# Mutations in a minibinder designed against a bacterial S5 acetyltransferase

The starting design was a 64-residue minibinder that laid two helices against its target, a bacterial 30S ribosomal protein S5 alanine N-acetyltransferase.

Target sequence: MSDKESNSILTGQLVLLRHPIESDRDEFVALRQASREHLEKWEPIMPDADPFGVGCFDREIENHNTEREQRWVIIENTTGKIAGRITLGNIERGPFNNGRFGYWLGSGFEGKGYMFEALTLAVGHAFASRDDGGLGLHRVCANIVPSNERSRALLERVGFVKEGYSEKYLQIRGVYEDHERWAMTAEMMNES

Starting binder sequence: DDDLDENGESAAARRRRRRWRRLFRKLAKPAAKNARKRIRNGLGSEEQLAAARPWLKFLLKQLQ

Here is the predicted structure of the unmutated complex.
């Protein structure tokens, strides 16, 4: 039940978001491997598995559509290729109704407006009411390493607001890195 | 802008909301067109189109 909450496909102009399927495995793994050099400086240390190894898709397919977590591949509309991935994790209901985004684009897909559109689609779906087929969340956040200027510009452009700074938040390449905390709330969807 | 309106919302927040609504209005038509184009080009399926309809309906609602 929980892993079949919704299988909505979020179509846009340049990309679409859909939940991963098993046939994505080889393409996803190949893209992760090709992107290691550009992505690893932003990726946390994983004690149990190489996040760029052959098993990296297992996590993506296991629990991609549950009450606590949504995982999407970003599909380039013109080619059908996987361009990257967005997650909305740590979903908490009750008085919270919040979640936290994580995302990456693969090598060769940067600079085309794909993540701006993809994150816009995901935020819209997160805030859309359950009656409209959305997740009905109130608040979403994302955390970025301060030197990640591209991600900061992206969050600003989508409409996130910086609300805090977390010292030594997460270990990346053996170093606990500070992170900026960015958020949006559902009030932006209201008509005046 | 620290000035708040009668609902406690800053001018910056109102500007962000207007921009967000504009983004969604711009997406509705291209999204519907691209969903159909993907089917014609063999890059999508009927099942995928059906899965996209709630999202497309939501986007079209934003035009109103």
């Amino acid at each position: 039940m929980s892993d079949k909450e919704s299988n909505s496909i979020l179509t846009g102009q340049l990309v679409l978001l859909r939940h991963p399927i098993e046939s994505d495995r080889d393409e996803f793994v190949a893209l992760r491997q090709a992107s290691r050099e550009h992505l690893e400086k932003w990726e946390p240390i994983m004690p149990d598995a190489d996040p760029f190894g052959v098993g990296c898709f297992d996590r993506e397919i296991e629990n991609h559509n549950t009450e606590r977590e949504q995982r999407w591949v970003i599909i380039e509309n013109t080619t059908g290729k996987i361009a990257g991935r967005i997650t909305l994790g740590n979903i908490e209901r009750g008085p919270f109704n919040n979640g936290r985004f994580g995302y990456w684009l693969g090598s060769g897909f940067e600079g085309k407006g794909y993540m701006f559109e993809a994150l816009t689609l995901a935020v819209g779906h997160a805030f859309a009411s359950r009656d409209d087929g959305g997740l009905g969340l109130h608040r979403v956040c994302a955390n970025i390493v301060p030197s990640n200027e591209r991600s900061r510009a992206l969050l600003e452009r989508v409409g996130f607001v910086k609300e805090g700074y977390s010292e030594k938040y997460l270990q990346i390449r053996g170093v606990y890195e500070d992170h900026e905390r960015w958020a949006m709330t559902a009030e932006m969807m209201n008509e005046s | 802008d620290d000035d708040l309106d009668e609902n406690g919302e800053s001018a910056a927040a109102r500007r962000r909301r207007r921009r967000w609504r504009r983004l969604f209005r711009k997406l509705a038509k291209p999204a519907a067109k691209n969903a159909r184009k993907r089917i014609r080009n063999g890059l999508g399926s009927e099942e995928q189109l059906a899965a996209a309809r709630p999202w497309l309906k939501f986007l079209l609602k934003q035009l109103q």

The binder's first helix ran from the target's C-terminal region, around Met188 and Met189, across the target helix bearing Phe116 to His125, and on to a loop near the target's N-terminus. The second binder helix lay along that loop and reached target Asp132. All structures and effects on binding described here came from computational prediction, not measurement. Each mutant was made from the best design so far and compared with it.

## The aromatic side chains and their surroundings

W55M, in the binder's second helix, gave a large predicted loss. Trp55 had rested against target Leu10, Thr11, Leu121, Gly124 and His125, and had formed a hydrogen bond to the Thr11 backbone. The mutant could not be placed reliably on the target. Methionine is hydrophobic, but it probably could not replace the broad ring and its hydrogen-bond donor.

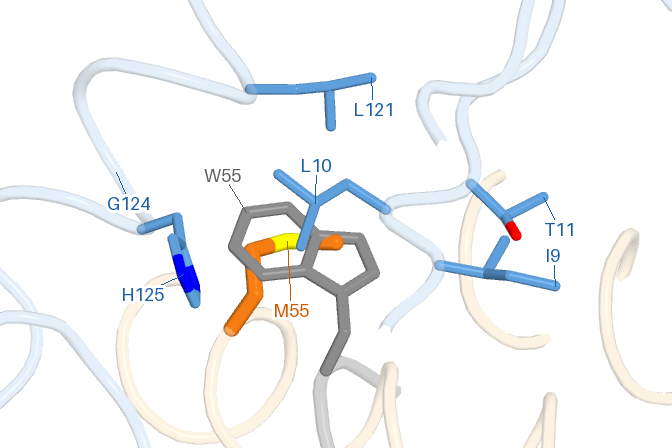
W55M among target Leu10, Thr11, Leu121, Gly124 and His125, with the old side chain gray, the new one orange and target residues blue. In every panel, a dashed line is a polar contact in that particular model; the description keeps to bonds found in a majority of the models.

With F24Y in the first helix, predicted binding was much weaker. Binder Phe24 had lain against target Gly124 and Met189, and no dependable complex emerged with tyrosine. Glycine lets a ring approach the helix backbone closely, so the added hydroxyl may have lacked room or a polar partner.

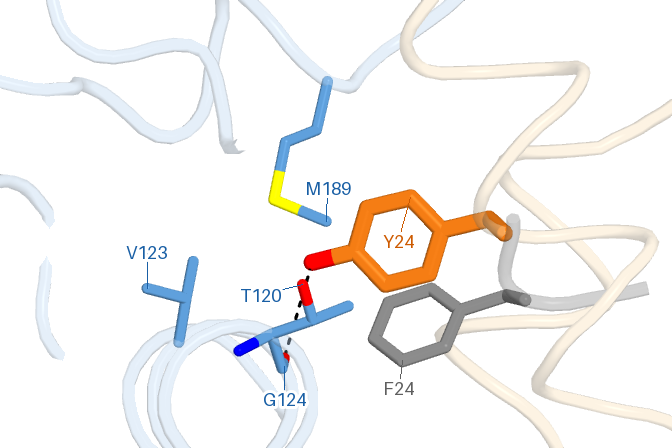
F24Y beside target Thr120, Val123, Gly124 and Met189.

Together, N34D and F58L were predicted to be very harmful. Binder Asn34 had hydrogen-bonded to the backbone of target Gly12 and Gln13, while Phe58 had touched target Ala128 and Asp132. Aspartate cannot donate a hydrogen bond as an amide does, and leucine covers less surface than phenylalanine. Either could have accounted for the mutant's uncertain placement.

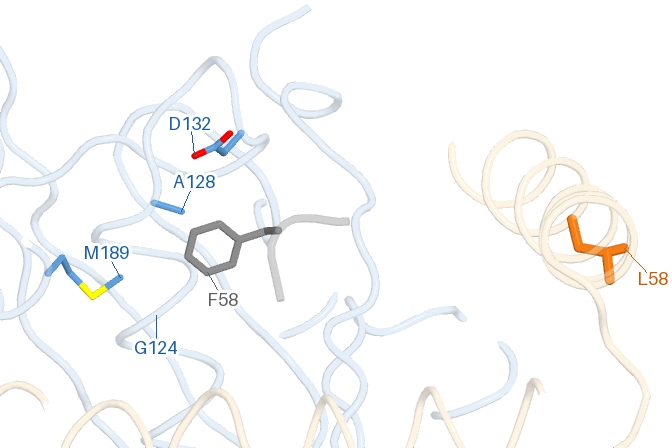
F58L near target Gly124, Ala128, Asp132 and Met189, with the mutant overlaid on the earlier design's pose.

The second-helix pair A52S and L56K produced a large predicted loss and no trustworthy binding mode. Binder Ala52 had contacted target Ile9, whereas Leu56 had only grazed Thr11. Both mutations added polarity beside a partly hydrophobic loop, which may have been unfavorable, but their effects were not separated.

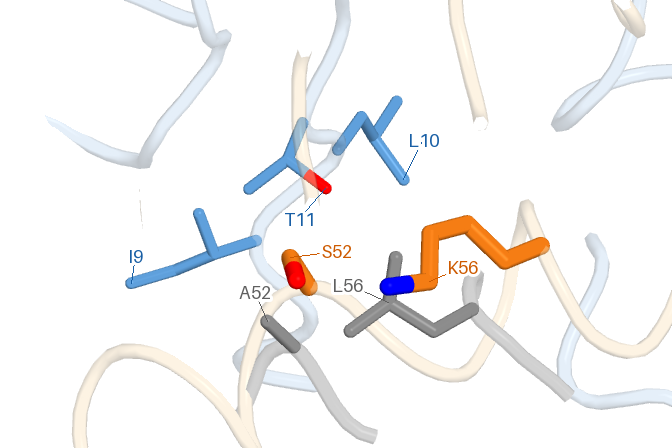
A52S and L56K by target Ile9, Leu10 and Thr11, with the mutant overlaid on the earlier design's pose.

W55N made predicted binding far weaker, and the binder's position became uncertain. Asparagine can donate a hydrogen bond, but it is much shorter than tryptophan and probably could not span the space between the target's Leu10 and His125. A donor alone appeared insufficient.

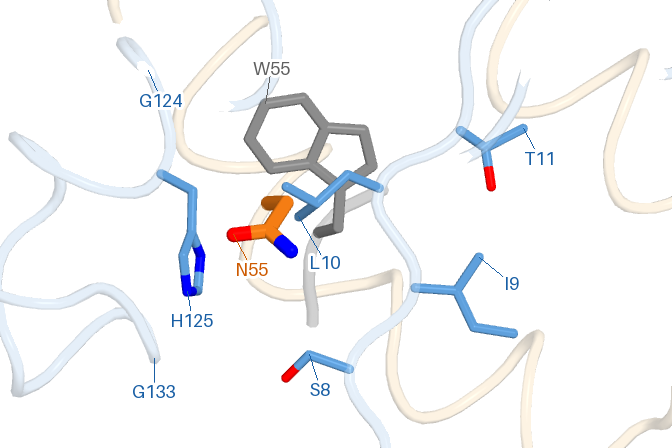
W55N near target Leu10, Thr11, Gly124 and His125.

## Along the first helix

L27K was predicted to be strongly harmful. Binder Leu27 had leaned on target Glu117 and Leu121. Although lysine might have been expected to pair with the glutamate, the mutant had no well-defined pose. Placing a charge against this partly nonpolar helix face plausibly cost more than any pairing returned.

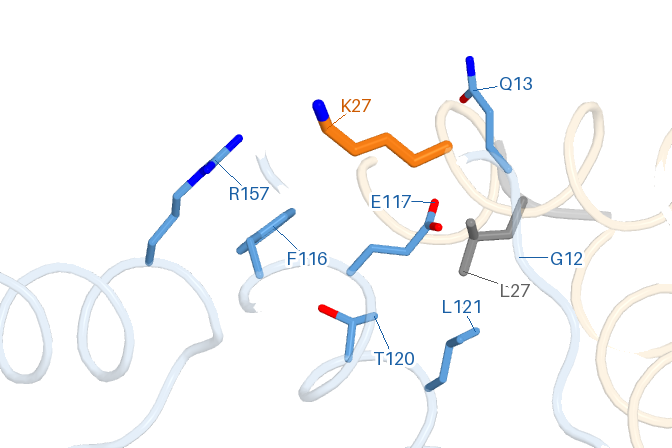
L27K facing target Phe116, Glu117, Thr120 and Leu121, with the mutant overlaid on the earlier design's pose.

A large predicted loss followed W20V. Binder Trp20 had covered target Thr120, Val123, Met184, Met188 and Met189, and the valine mutant could not be positioned with confidence. Valine gave up most of that surface and offered no side-chain hydrogen bond in exchange. Its branching near the backbone also tends to disfavor a helix.

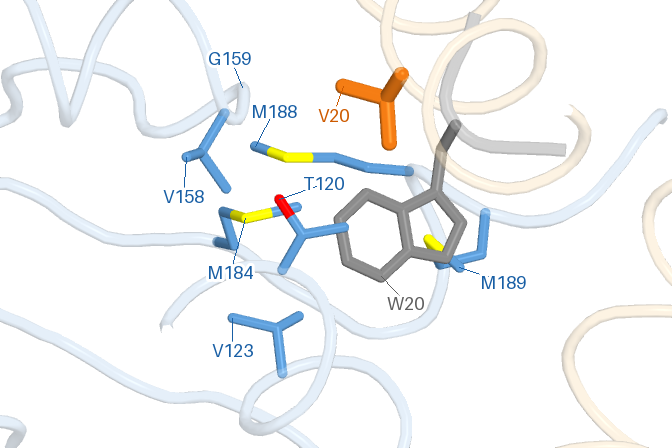
W20V among target Thr120, Val123, Met184, Met188 and Met189.

Predicted binding was much weaker when R17D and R19Q were combined. Binder Arg17 had lain along target Met188 and Asn190, and Arg19 had hydrogen-bonded to the backbone of target Arg157. No reliable complex remained. Shorter side chains may have missed these partners, and aspartate brought negative charge toward an acidic stretch of the target, but neither mutation was tested alone.

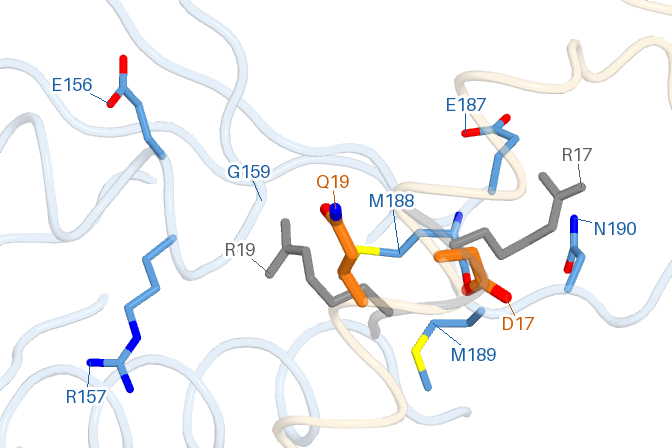
R17D and R19Q near target Arg157, Glu187, Met188 and Asn190, with the mutant overlaid on the earlier design's pose.

F24A with A31E also gave a large predicted loss, leaving the pose unresolved. The first mutation removed the ring from target Gly124 and Met189. The second put a long, charged side chain where binder Ala31 had sat close to target Gly12. A cavity, crowding or both could have been responsible.

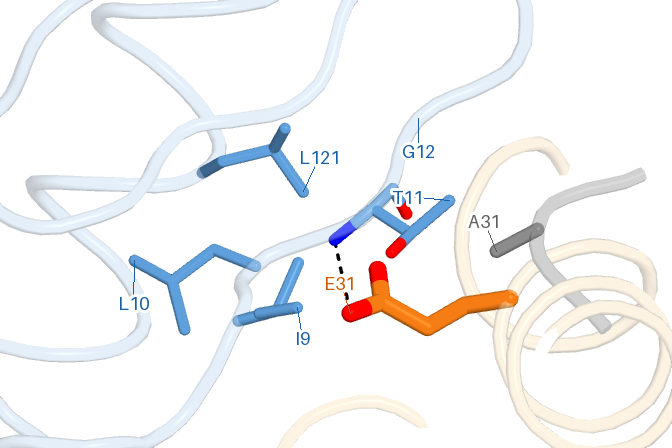
A31E beside target Leu10, Thr11, Gly12 and Leu121.

## Around the target's N-terminal loop

W55V was predicted to be very harmful, again without a dependable pose. Valine lacked both the reach of tryptophan and its bond to the target Thr11 backbone. Taken with the methionine and asparagine mutants, this suggested that the site favored a large, flat side chain that also carried a donor.

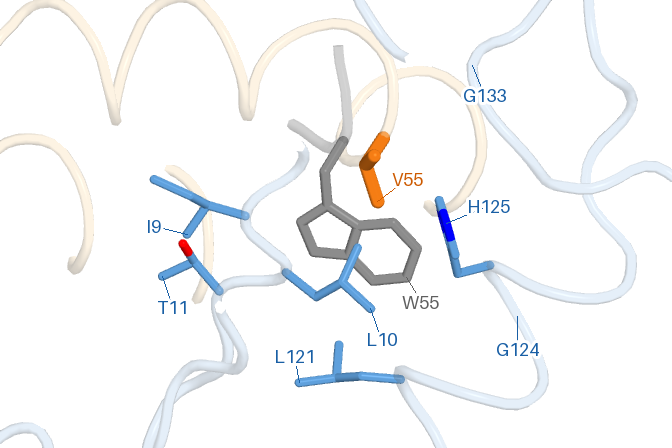
W55V near target Leu10, Thr11, Leu121 and His125.

Combining R38K and L56F made predicted binding far weaker. Binder Arg38, late in the first helix, had touched target Leu16, and Leu56 had made only marginal contact with target Thr11. Lysine preserved the charge and phenylalanine the hydrophobicity, yet the mutant had no convincing placement. These modest contacts did not explain the size of the loss or show which mutation caused it.

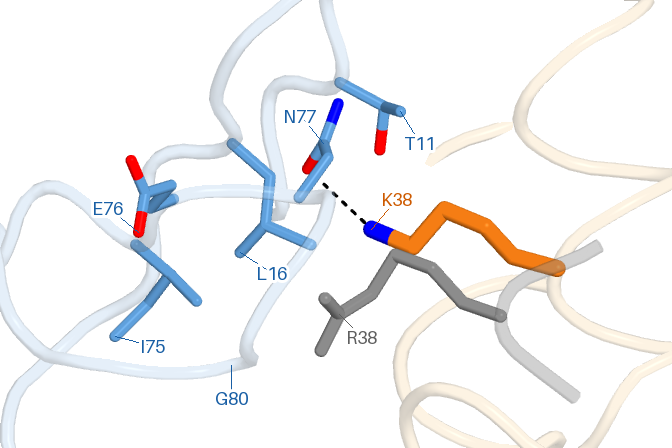
R38K near target Thr11, Leu16 and Asn77.

Q48M, in the second helix, gave a predicted loss. Methionine kept the contact that binder Gln48 had made with target Ile9, and binder Phe58 additionally reached target Met189. The contacts therefore offered no clear explanation, although extra hydrophobicity beside Ile9 evidently brought no predicted benefit.

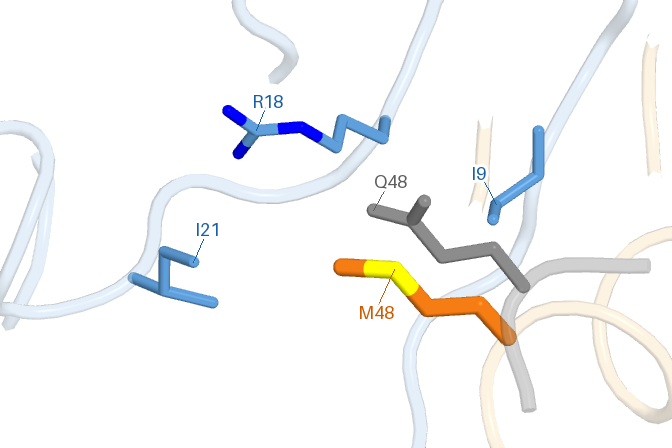
Q48M with target Ile9, Arg18 and Ile21.

S10T and Q48E together gave a predicted gain. Binder residue 10, in a loop, had no consistent target contact before or after, and Glu48 still touched target Ile9. Elsewhere, binder Trp20 reached target Val158, Arg38 reached Asn77 and Phe58 reached Met189. Glutamate may have suited the nearby target Arg18, but no salt bridge was identified, and neither mutation could be credited alone. Both were carried forward in the new best design so far.

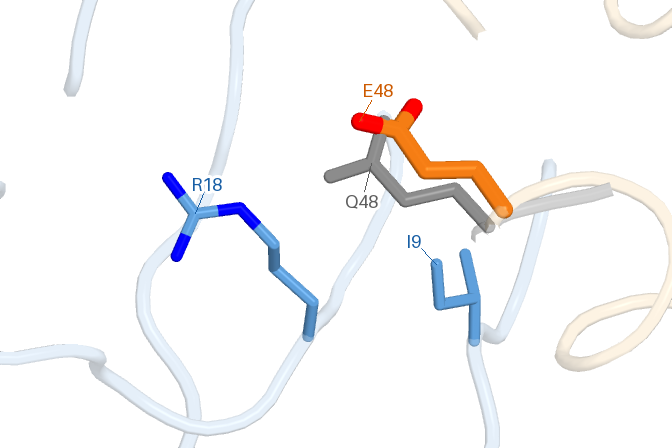
Q48E with target Ile9 and Arg18.

## The two ends of the interface

With W20N, predicted binding was stronger. The tryptophan's broad hydrophobic contacts gave way to a hydrogen bond from Asn20 to the backbone of target Met188. Binder Arg17 and Arg21 now touched target Met189, and Phe24 reached Leu121. Farther along the helix, Asn34 lost its packing with target Gln13, and Arg38 drew away from Leu16 and Asn77. The helix seemed to have settled differently around a polar anchor that valine could not have provided. Asn20 joined the best design so far.

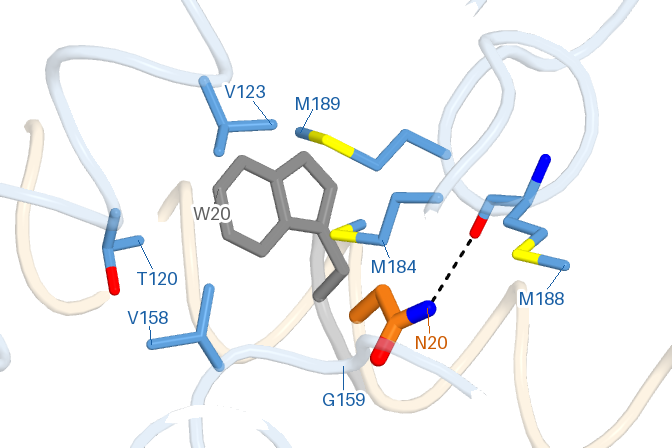
W20N among target Thr120, Val158, Met184, Met188 and Met189.

K61Y, near the end of the second helix, was predicted to be strongly harmful. Binder Lys61 had formed a salt bridge with target Asp132, which neutral tyrosine could not reproduce. The mutant lacked a reliable pose, suggesting that this charge pair helped hold the helix in place. Lysine was retained.

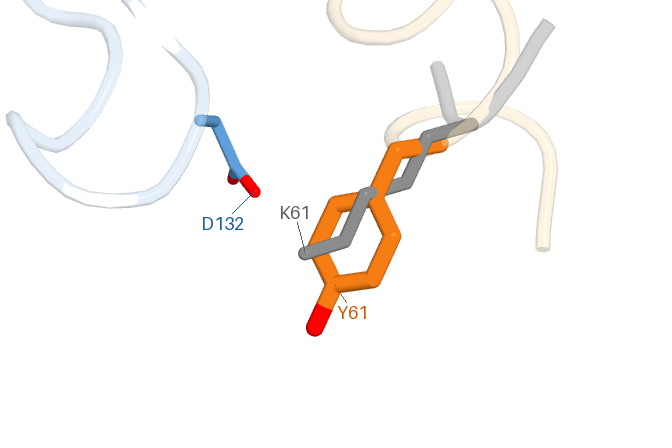
K61Y beside target Asp132.

R38M was predicted to be helpful. By this stage binder Arg38 only brushed target Thr11 and Leu16, whereas methionine settled against Ile9. At the other end of the helix, binder Arg16 gained contact with target Met188, and Arg17 with Asn190 and Glu191. A flexible, uncharged side chain probably suited the isoleucine better than a loosely engaged charge. This mutant became the best design so far.

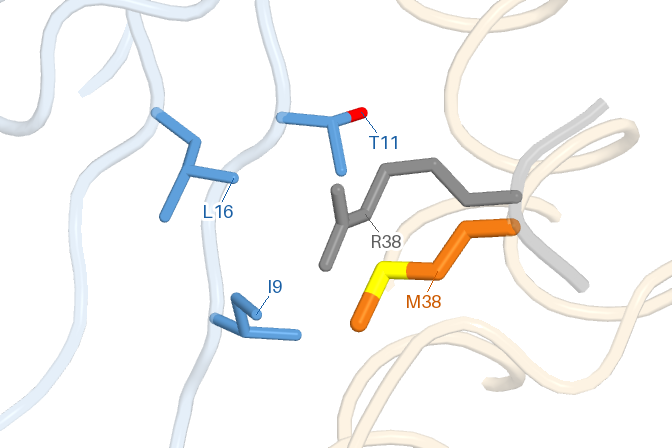
R38M with target Ile9, Thr11 and Leu16.

E48V caused a large predicted loss and was not kept. Binder Glu48 had lain against target Ile9, but with valine the complex could not be modelled confidently. As with methionine earlier, a nonpolar replacement fared poorly. The position may have favored a long, polar, helix-compatible side chain.

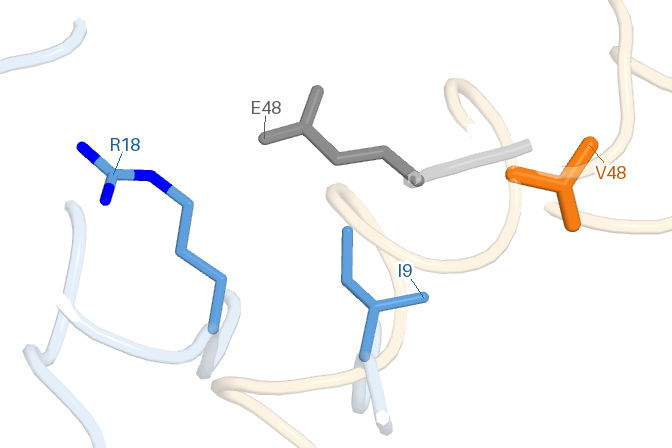
E48V near target Ile9 and Arg18, with the mutant overlaid on the earlier design's pose.

## The final design and the target's preferences

The best design overall carried S10T, W20N, R38M and Q48E. Its interface was modelled with confidence, and its predicted binding was much stronger than that of the starting design.

Final binder sequence: DDDLDENGETAAARRRRRRNRRLFRKLAKPAAKNARKMIRNGLGSEEELAAARPWLKFLLKQLQ

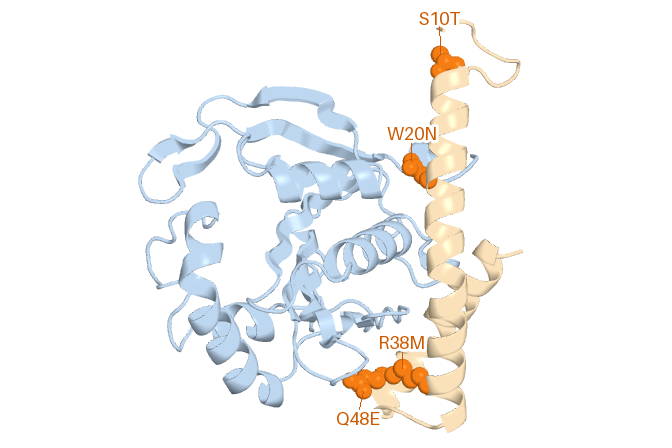
The final complex, with the target pale blue, the binder pale orange and side chains that differed from the start shown as orange spheres.

The predictions favored a hydrophobic center: binder Trp55 between the target's N-terminal loop and His125, with hydrogen bonding to Thr11; Phe24 over target Gly124 and Met189; and Leu27 against the same target helix. Smaller residues at 55, a ring hydroxyl at 24 and lysine at 27 were all strongly disfavored.

Around that center, the predictions favored asparagine at binder position 20 for the target Met188 backbone, methionine at 38 for target Ile9, and a positive charge at 61 for target Asp132. Position 48 did better with glutamine or glutamate than with the nonpolar residues tried. Valine at 20 and tyrosine at 61 were also choices to avoid. Support for keeping binder Arg17, Arg19, Ala31, Asn34, Ala52, Leu56 and Phe58 was less direct, because each was changed only in a double mutant. Overall, the modelled target preferred close nonpolar packing in the middle, flanked by hydrogen bonds to its backbone and a complementary charge at the edge.